# Mutating an antibody Fv against pyrroloquinoline quinone biosynthesis protein D

A phenylalanine on one of the target's strands sits beside a helical face where greasy side chains mingle with acidic ones. The target is pyrroloquinoline quinone biosynthesis protein D from Sphingomonadales, and the binder is an antibody Fv. All structures and changes in binding here come from computation rather than measurement.

Target sequence: MTDALRKLDDTYSETAIDDEIVLMSLRSGDFFSLQGTARSIWLLIDGSRTRANIVAALAAEYGVEPGAIAPDLDAFVAELQGVGVLAGG

Starting Fv: VH: QVQLQQSGPELVKPGASVKMSCKASGYGARFSSIGWVKQRTGQGLEWIGEIYPIKGNTYYNEKFKDKATLTADKSSNTAYMQLSSLTSEDSAVYFCARIGFGLYRPMDYWGQGTTVTVSS VL: DIELTQSPASLSASVGETVTITCRASGNIFGNLAWYQQKQGKSPQLLVYKASILADGVPSRFSGSGSGTQYSLKINSLQPEDFGSYYCQHYLSRQPPTFGGGTKLEIK

Here is the predicted structure of the unmutated complex.
Amino acid sequence: MTDALRKLDDTYSETAIDDEIVLMSLRSGDFFSLQGTARSIWLLIDGSRTRANIVAALAAEYGVEPGAIAPDLDAFVAELQGVGVLAGG
Amino acid sequence: QVQLQQSGPELVKPGASVKMSCKASGYGARFSSIGWVKQRTGQGLEWIGEIYPIKGNTYYNEKFKDKATLTADKSSNTAYMQLSSLTSEDSAVYFCARIGFGLYRPMDYWGQGTTVTVSS
Amino acid sequence: DIELTQSPASLSASVGETVTITCRASGNIFGNLAWYQQKQGKSPQLLVYKASILADGVPSRFSGSGSGTQYSLKINSLQPEDFGSYYCQHYLSRQPPTFGGGTKLEIK
Repeated sequence: MTDALRKLDDTYSETAIDDEIVLMSLRSGDFFSLQGTARSIWLLIDGSRTRANIVAALAAEYGVEPGAIAPDLDAFVAELQGVGVLAGG
Repeated sequence: QVQLQQSGPELVKPGASVKMSCKASGYGARFSSIGWVKQRTGQGLEWIGEIYPIKGNTYYNEKFKDKATLTADKSSNTAYMQLSSLTSEDSAVYFCARIGFGLYRPMDYWGQGTTVTVSS
Repeated sequence: DIELTQSPASLSASVGETVTITCRASGNIFGNLAWYQQKQGKSPQLLVYKASILADGVPSRFSGSGSGTQYSLKINSLQPEDFGSYYCQHYLSRQPPTFGGGTKLEIK
């Protein structure tokens, strides 16, 4: 069983610039800016980490309970799935 | 819900400095950037800059780079803006707002504003 | 830097009418546009982001549209609480996220 979050690599390009990642959807031509926590989440999605793994990693990094960050992660995952760069949805 | 509470009104003399606060509550405020906006009476909105409190990163509108200084205390979820060398042009309402951290970065929750009046 | 031009600067309308406010960007912003409502003496409130997505709690009589450099906010069947000022804002990556000049919507 693998519930690991999976990027759909053929649907986007990305460029790291300073502390930002700029994503471009290859399907729509849309540009997105990932900064701060969004950038951290994106980098944690490496094909081996589940939602729970990412929640735990962020909670540990920020010194908060997993429940404090989980809703924000879920909302962001839904956005990524909605624009077609993350599997699922 | 994210809520942003700003400090009260300031009446100050030209040449002075003022420091105002924006205290955030709710989950999203802790992990998001805080933006600052100026509005003079009867005028539109001007973006001043933003701060990411977790790491302290700041980004400024070049127009405000020598006027405004953004800081934050992540332990209290409070962002601060200091305005220096005040003139009558600095009399305005100053808003703080949360910037969404996901794919879309609109200012989705706003404080009530801090009125600064610079008088001689 | 990207500049946003809103039109009209002011608009008078009656309850029940439909109005459209426009926002033109000086360069492509790829749908990275938000609309805010500000009632007199109050803070702005988010209405629309990503050009067309309604924020939570915003009535369906509001709609946003557009792409590239041309964007619109439409308000169907105006209600008394809709009068106030409206601002567009872009948040294109690597650009200062500037606002349009605003549109004041007044009751006729």

Numbering is sequential along each chain, and residues without a chain label belong to the target. Each mutant is built from and compared with the template, the best design so far.

## Heavy-chain F31L/Y52H/G102P

Heavy-chain F31, in CDR-H1, packs against target T37, Y62, V64 and I69. Heavy-chain Y52, in CDR-H2, hydrogen-bonds to T37's side chain and backbone, while heavy-chain G102, in CDR-H3, only grazes the target.

These mutations are predicted to reduce binding sharply, so the template stays. The leucine trades V64 for D72, the histidine misses the backbone bond, and the proline meets F76. Proline may distort CDR-H3, though its effect is not isolated.

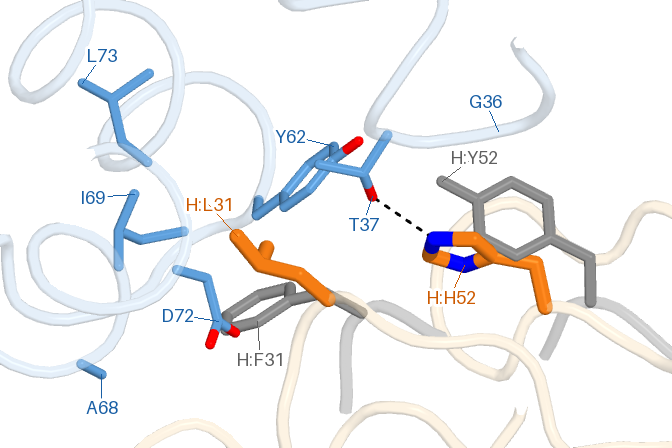
Heavy-chain F31L and Y52H near target T37, Y62 and I69, with old side chains gray, new ones orange and target residues blue. In every panel, a dashed line is a polar contact in that particular model; a bond that most other predictions lack is treated as absent in the text.

## Heavy-chain I54V/Y104E and light-chain R94Y

Heavy-chain I54 rests on target Y62, and heavy-chain Y104 on F32 and E79. Light-chain R94, in CDR-L3, forms salt bridges with D18 and E20.

The predicted interaction suffers, and the mutant is dropped. The valine keeps Y62, but the glutamate hardly reaches F32 or E79, and the tyrosine packs on I17 and V22 without salt bridges. Adding negative charge and removing positive charge probably suits this acidic surface poorly.

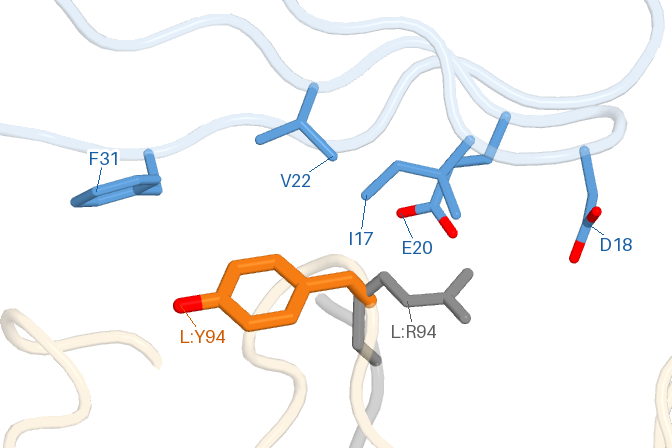
Light-chain R94Y near target I17, D18, E20 and V22.

## Heavy-chain R30K/G102P and light-chain S93A

Heavy-chain R30 lies against target V64, heavy-chain G102 brushes F76 and E79, and light-chain S93 hydrogen-bonds to E20.

The modelled complex appears much less stable than the template, which stays. The lysine slips from V64, the alanine cannot bond to E20, and heavy-chain F31 and Y52 lose their hydrogen bonds to T37. A second large setback involving G102P suggests that the loop tolerates proline poorly there.

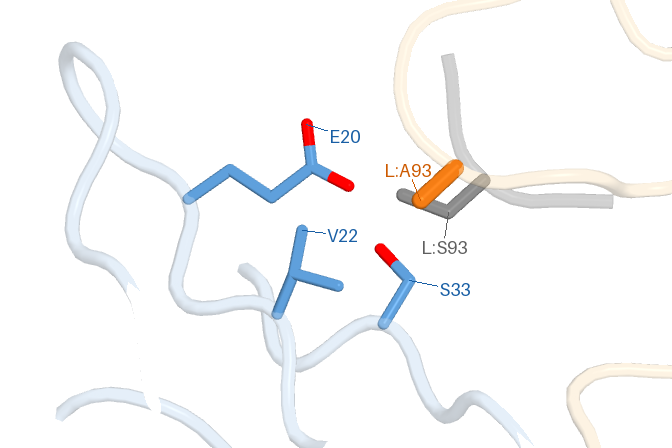
Light-chain S93A near target E20, V22 and S33.

## Heavy-chain F101A/Y104P and light-chain R94Y

Heavy-chain F101, in CDR-H3, covers target T37, A38 and D72. Heavy-chain Y104 leans on F32 and E79, and light-chain R94 pairs with D18 and E20.

Predicted binding falls steeply, and the template is kept. No reliable pose emerges, so the new contacts are unknown. Removing both aromatic rings along with the salt bridges plausibly leaves too little to hold the complex together.

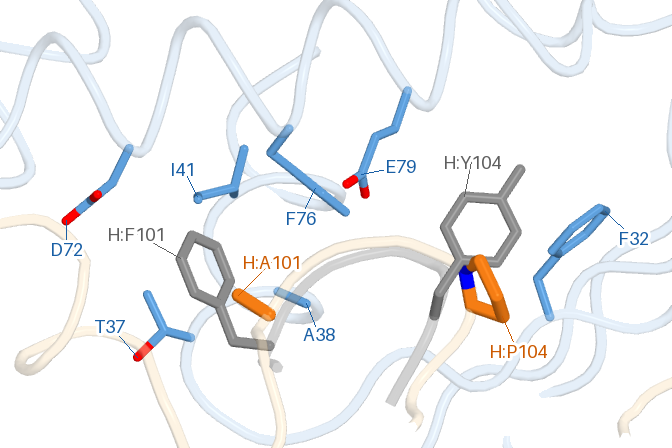
Heavy-chain F101A and Y104P with target F32, T37, A38 and E79.

## Heavy-chain S33P/Y52F and light-chain G31N

Heavy-chain Y52 packs on target G36 and hydrogen-bonds to T37. Heavy-chain S33 and light-chain G31 have no lasting target contacts.

The computed interaction is essentially unaffected, and the template stands. The phenylalanine lies against Q35 and G36 without bonding to T37, while the other new residues stay clear of the target. The tyrosine's hydrogen bonds therefore look dispensable.

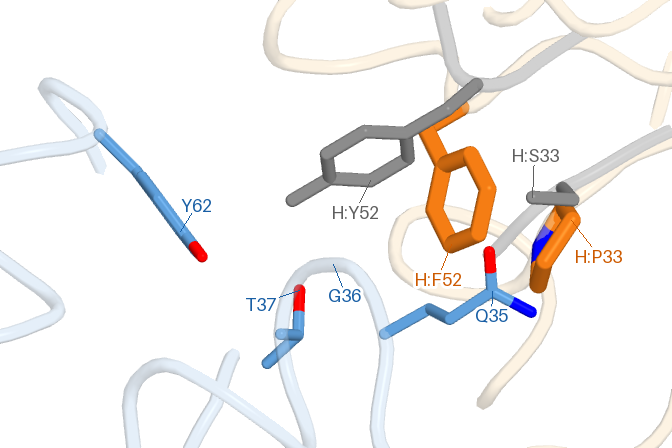
Heavy-chain Y52F and S33P with target Q35, G36 and T37.

## Heavy-chain R30F/L103I/Y104R

Heavy-chain L103 nestles among target F32, F76, E79, L80 and V83, its backbone hydrogen-bonded to E79. Heavy-chain Y104 adjoins it on F32 and E79, and heavy-chain R30 touches V64.

The complex is predicted to be less stable, so these mutations are discarded. The phenylalanine adds I69 and the arginine forms a salt bridge with D30, but the isoleucine misses F76 and the tyrosine's packing disappears. The gains apparently cannot repay the looser fit around CDR-H3.

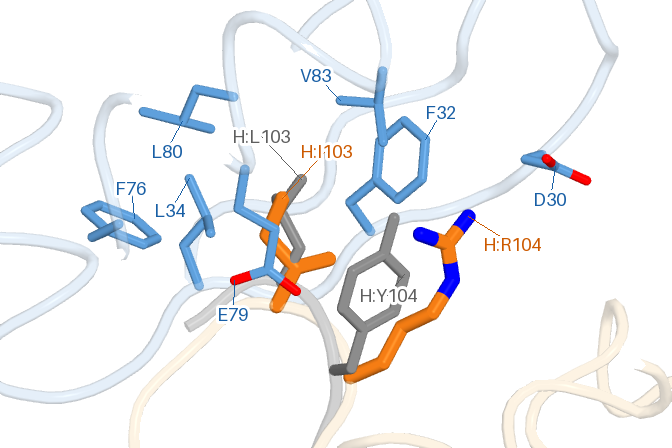
Heavy-chain L103I and Y104R near target D30, F32, F76 and E79.

## Heavy-chain F101I and light-chain S93T/R94K

Heavy-chain F101 packs on target T37, A38 and D72. Light-chain S93 and R94 both engage E20, and the arginine also pairs with D18.

The predicted effect on binding is essentially nil, leaving the template in place. The isoleucine retains T37 and D72, the threonine bonds to E20, and the lysine bridges to D18. Preserving a greasy group, a hydroxyl and a positive charge seems sufficient.

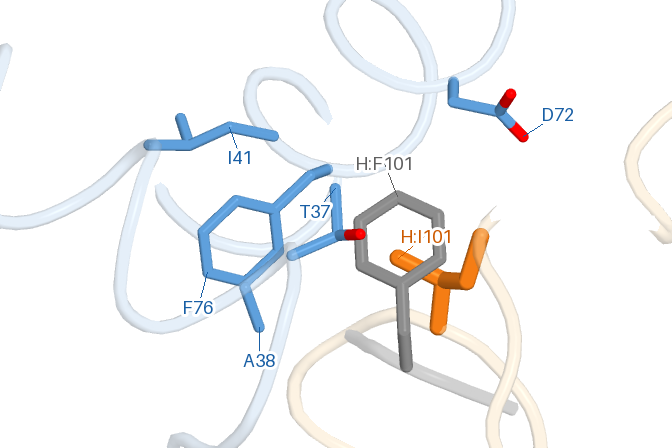
Heavy-chain F101I near target T37, A38 and D72.

## Heavy-chain F101Y/L103G

Heavy-chain F101 sits over target T37 and A38, while heavy-chain L103 fills the pocket lined by F32, F76, L80 and V83.

The modelled interaction suffers badly, and the mutant is set aside. Its pose is too uncertain to assign contacts. Glycine would leave the pocket empty, a likely cause, although the tyrosine's added hydroxyl may contribute.

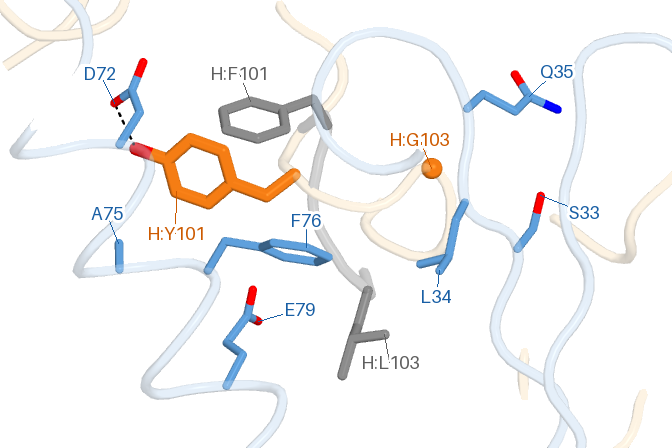
Heavy-chain F101Y and L103G with target D72, F76 and E79.

## Heavy-chain Y27R/F31M/L103F

Heavy-chain Y27, in CDR-H1, skims target D72. Heavy-chain F31 contacts T37, Y62, V64 and I69, and heavy-chain L103 occupies the pocket beside F32.

The computed complex appears less stable than the template, which is retained. The arginine meets P71, the methionine loses V64 and a backbone bond to T37, and the phenylalanine reaches further, to L23 and L34. The ring may crowd the pocket, but the contacts do not settle the cause.

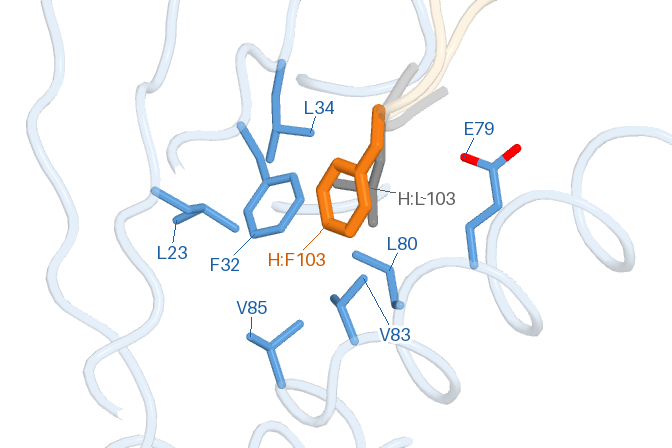
Heavy-chain L103F among target L23, F32, L34, L80 and V83.

## Heavy-chain F101W/L103M

Heavy-chain F101 touches target T37, A38 and D72, and heavy-chain L103 sits between F32 and the helix bearing F76 and L80.

Predicted binding barely changes, and neither mutation is carried forward. The tryptophan adds I41 and F76, while the methionine reproduces the leucine's contacts. Both seem tolerated, though opposing effects could cancel.

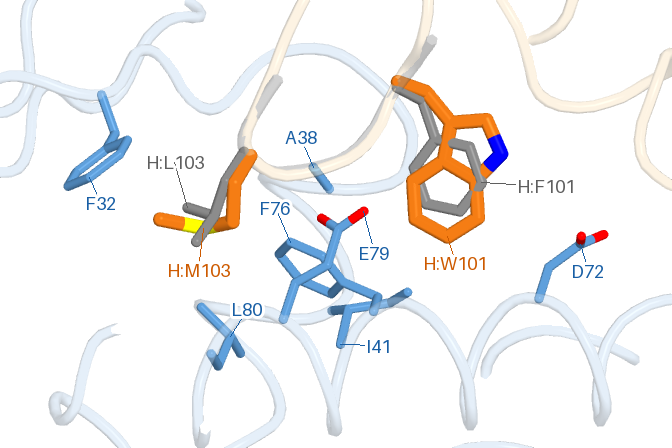
Heavy-chain L103M and F101W near target F32, I41, F76 and L80.

## Heavy-chain F31Y/G102M/R105Q

Heavy-chain F31 packs against target T37, Y62, V64 and I69. In CDR-H3, heavy-chain G102 grazes F76 and E79, and heavy-chain R105 grazes S33 and Q35.

The interaction is predicted to suffer, so the template holds. The tyrosine loses V64 but hydrogen-bonds to D72, the methionine lies on A75, F76 and E79, and the glutamine bonds to the backbone of target S33. These mostly added contacts do not explain the decline.

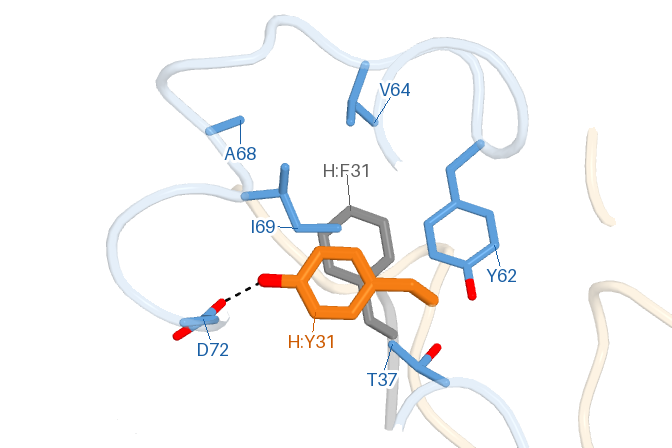
Heavy-chain F31Y near target T37, Y62, I69 and D72.

## Heavy-chain L103N/R105Y

Heavy-chain L103 is enclosed by target F32, F76, L80 and V83, whereas heavy-chain R105 only brushes target S33 and Q35.

The complex is computed to be far less stable, and the mutant is dropped. It finds no dependable pose. Asparagine is close to leucine in size, but burying its polar amide in a greasy pocket is probably costly.

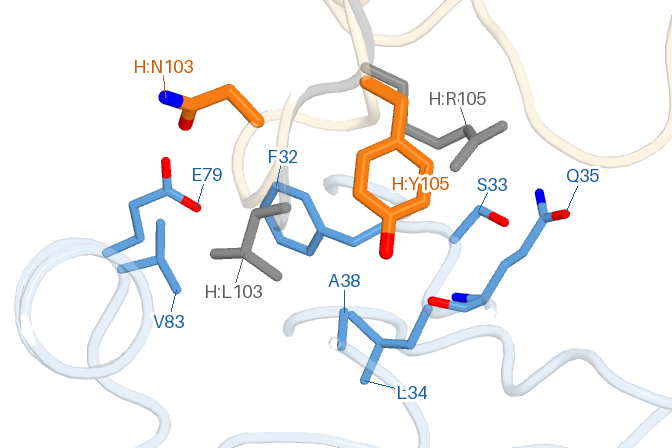
Heavy-chain L103N and R105Y laid onto the template's pose, near target F32, Q35 and V83.

## Heavy-chain Y59L/G102R/L103M

Heavy-chain Y59, in CDR-H2, hydrogen-bonds to target D19. Heavy-chain G102 lies near E79, to which the backbone of heavy-chain L103 bonds.

These mutations do essentially nothing to predicted binding, and the template stays. The arginine packs along A75 and F76 and forms a salt bridge with E79. That gain may offset the lost D19 bond and the methionine's loss of F76 and the backbone bond.

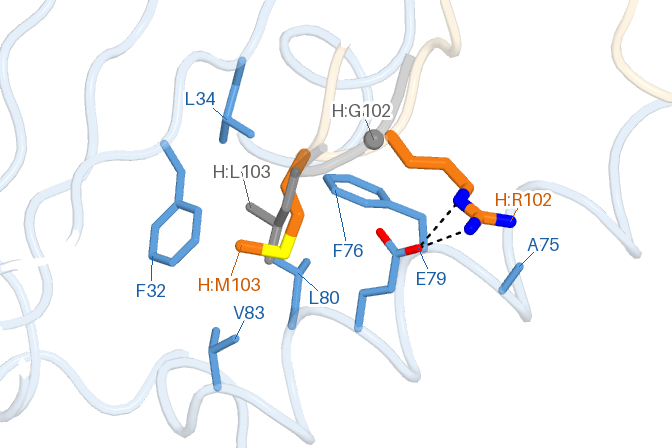
Heavy-chain L103M and G102R near target F32, A75, F76 and E79.

## Heavy-chain Y104V/R105S and light-chain F30Y

Heavy-chain Y104 rests on target F32 and E79, and heavy-chain R105 skims target S33 and Q35. Light-chain F30, in CDR-L1, packs on target F31.

The predicted interaction suffers greatly, so nothing is carried forward. The light-chain tyrosine keeps its contact, but the valine and serine scarcely reach the target. Every mutant lacking heavy-chain Y104 has declined, suggesting that its ring matters, though it is never replaced alone.

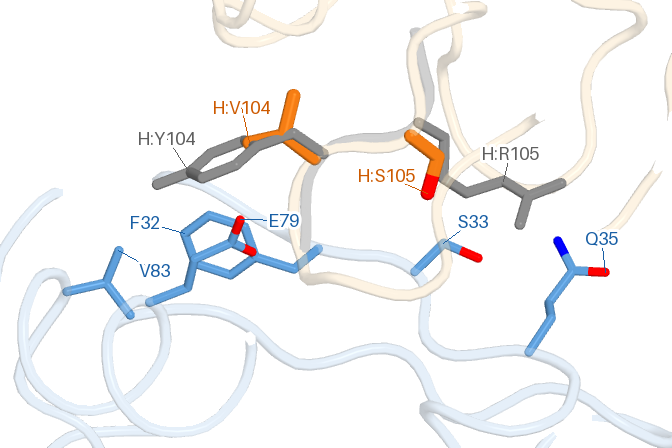
Heavy-chain Y104V and R105S with target F32, S33, Q35 and E79.

## Heavy-chain Y59H/F101W

Heavy-chain Y59 bonds to target D19, and heavy-chain F101 covers T37, A38 and D72.

The modelled complex appears more stable, and this mutant becomes the template. The histidine bonds to both D19 and Q35, and the tryptophan again extends to I41 and F76, although light-chain S93 releases E20. The larger ring plausibly fills the space between helices better, but it was neutral alongside heavy-chain L103M, so the credit belongs to the pair.

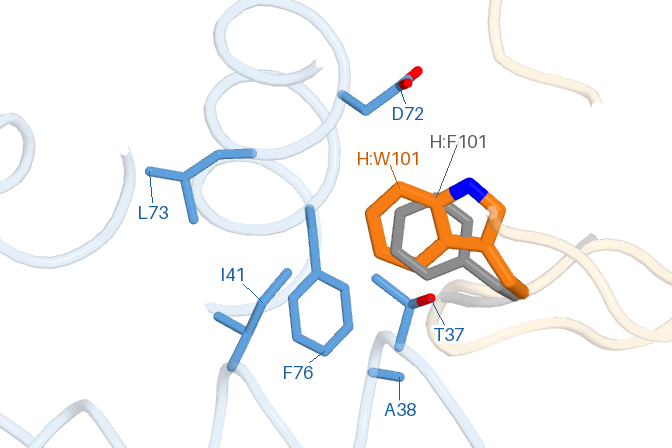
Heavy-chain F101W among target T37, A38, I41, D72 and F76.

## Heavy-chain R30I/Y52L/R105W

In this template, heavy-chain R30 touches target V64, heavy-chain Y52 hydrogen-bonds to T37 and Y62, and heavy-chain R105 packs on Q35.

Predicted binding improves, and all these mutations enter the template. The isoleucine packs on V64, A68 and D72, its backbone bonding to D72, and the tryptophan covers target S33 and Q35. The leucine has no lasting contact, and heavy-chain F31 and N57 lose their bonds to T37 and D19. Broader packing apparently outweighs the lost polar contacts.

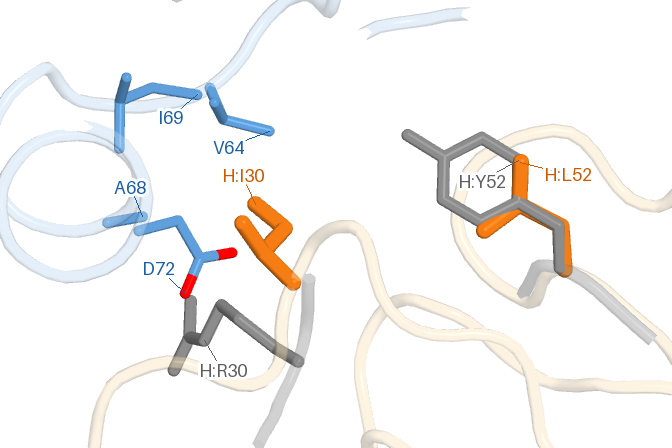
Heavy-chain R30I and Y52L, with the old binder laid onto the new pose, and target V64, A68, I69 and D72.

## Heavy-chain G28P/S33P/H59Y

Heavy-chain G28, in CDR-H1, grazes target P71 and D72. Heavy-chain S33 and H59 make no steady contact in this template.

The computed interaction benefits, and the mutant becomes the template. None of the new residues holds the target, but heavy-chain Y27 now hydrogen-bonds to P71's backbone and to D72, while light-chain R94 loses its salt bridge to D18. The prolines may set CDR-H1 in a useful shape, although S33P brought no gain in its earlier combination.

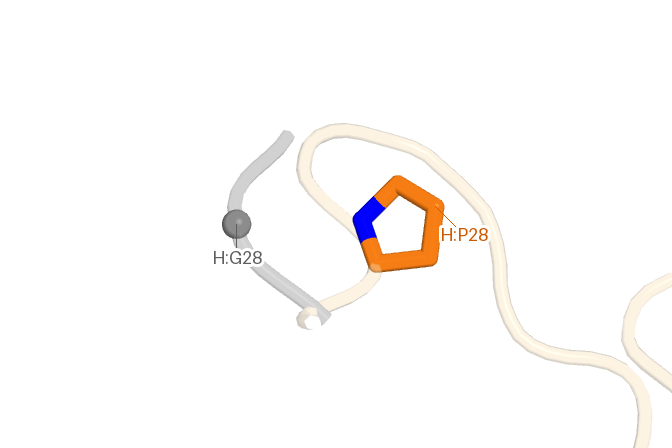
Heavy-chain G28P, with the old binder laid onto the new pose and no target residue close enough to draw.

## Heavy-chain I30H/L103F and light-chain R94N

Heavy-chain I30 packs on target A68 and bonds through its backbone to D72. Heavy-chain L103 fills its pocket, and light-chain R94 now bridges D19 and E20.

The complex is predicted to be much less stable, and the template is kept. With no trustworthy pose, the cause is uncertain. Pocket crowding would fit both L103F mutants, and asparagine cannot replace the arginine's charge.

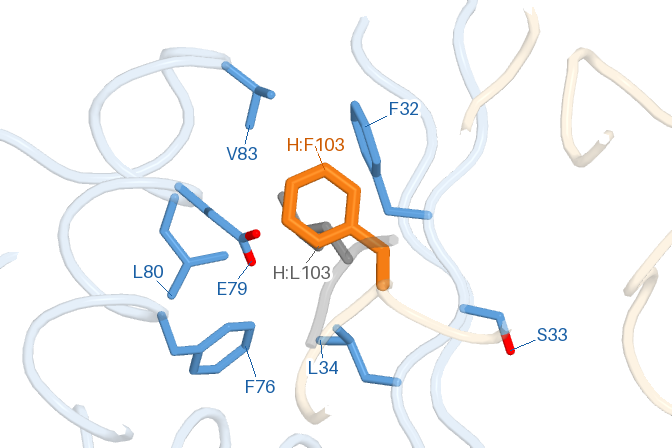
Heavy-chain L103F with target F32, L34, F76, L80 and V83.

## The final design

The best design overall is the template produced by heavy-chain G28P/S33P/H59Y. It differs from the start by heavy-chain G28P/R30I/S33P/Y52L/F101W/R105W and is predicted to bind far better, with a confidently modelled interface.

Final Fv: VH: QVQLQQSGPELVKPGASVKMSCKASGYPAIFSPIGWVKQRTGQGLEWIGEILPIKGNTYYNEKFKDKATLTADKSSNTAYMQLSSLTSEDSAVYFCARIGWGLYWPMDYWGQGTTVTVSS VL: DIELTQSPASLSASVGETVTITCRASGNIFGNLAWYQQKQGKSPQLLVYKASILADGVPSRFSGSGSGTQYSLKINSLQPEDFGSYYCQHYLSRQPPTFGGGTKLEIK

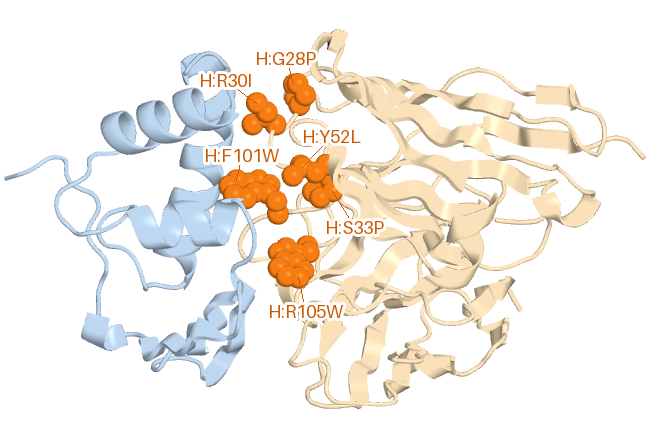
The final complex, with the target pale blue, the binder pale orange and side chains that differ from the start as orange spheres.

## What this target wants

The predictions favor a hydrophobic CDR-H3, although each lesson comes from combined mutations. Heavy-chain 103 suits leucine, or methionine, in the pocket of target F32, F76, L80 and V83. Beside it, the preferred heavy-chain residues are tyrosine at 104 against F32 and E79, tryptophan at 101 reaching I41 and F76, and tryptophan at 105 over target S33 and Q35.

In CDR-H1, they favor heavy-chain Y27 and I30 engaging target D72, with heavy-chain F31 packed among T37, Y62 and I69, and the loop perhaps braced by prolines. The acidic patch from target D18 to E20 suits a positive side chain at light-chain 94. Hydrogen bonds from heavy-chain 52 and 59 appear expendable.

The predictions disfavor proline at heavy-chain 102, loss of the ring at heavy-chain 104, uncharged residues at light-chain 94, and tiny, polar, beta-branched or aromatic replacements at heavy-chain 103.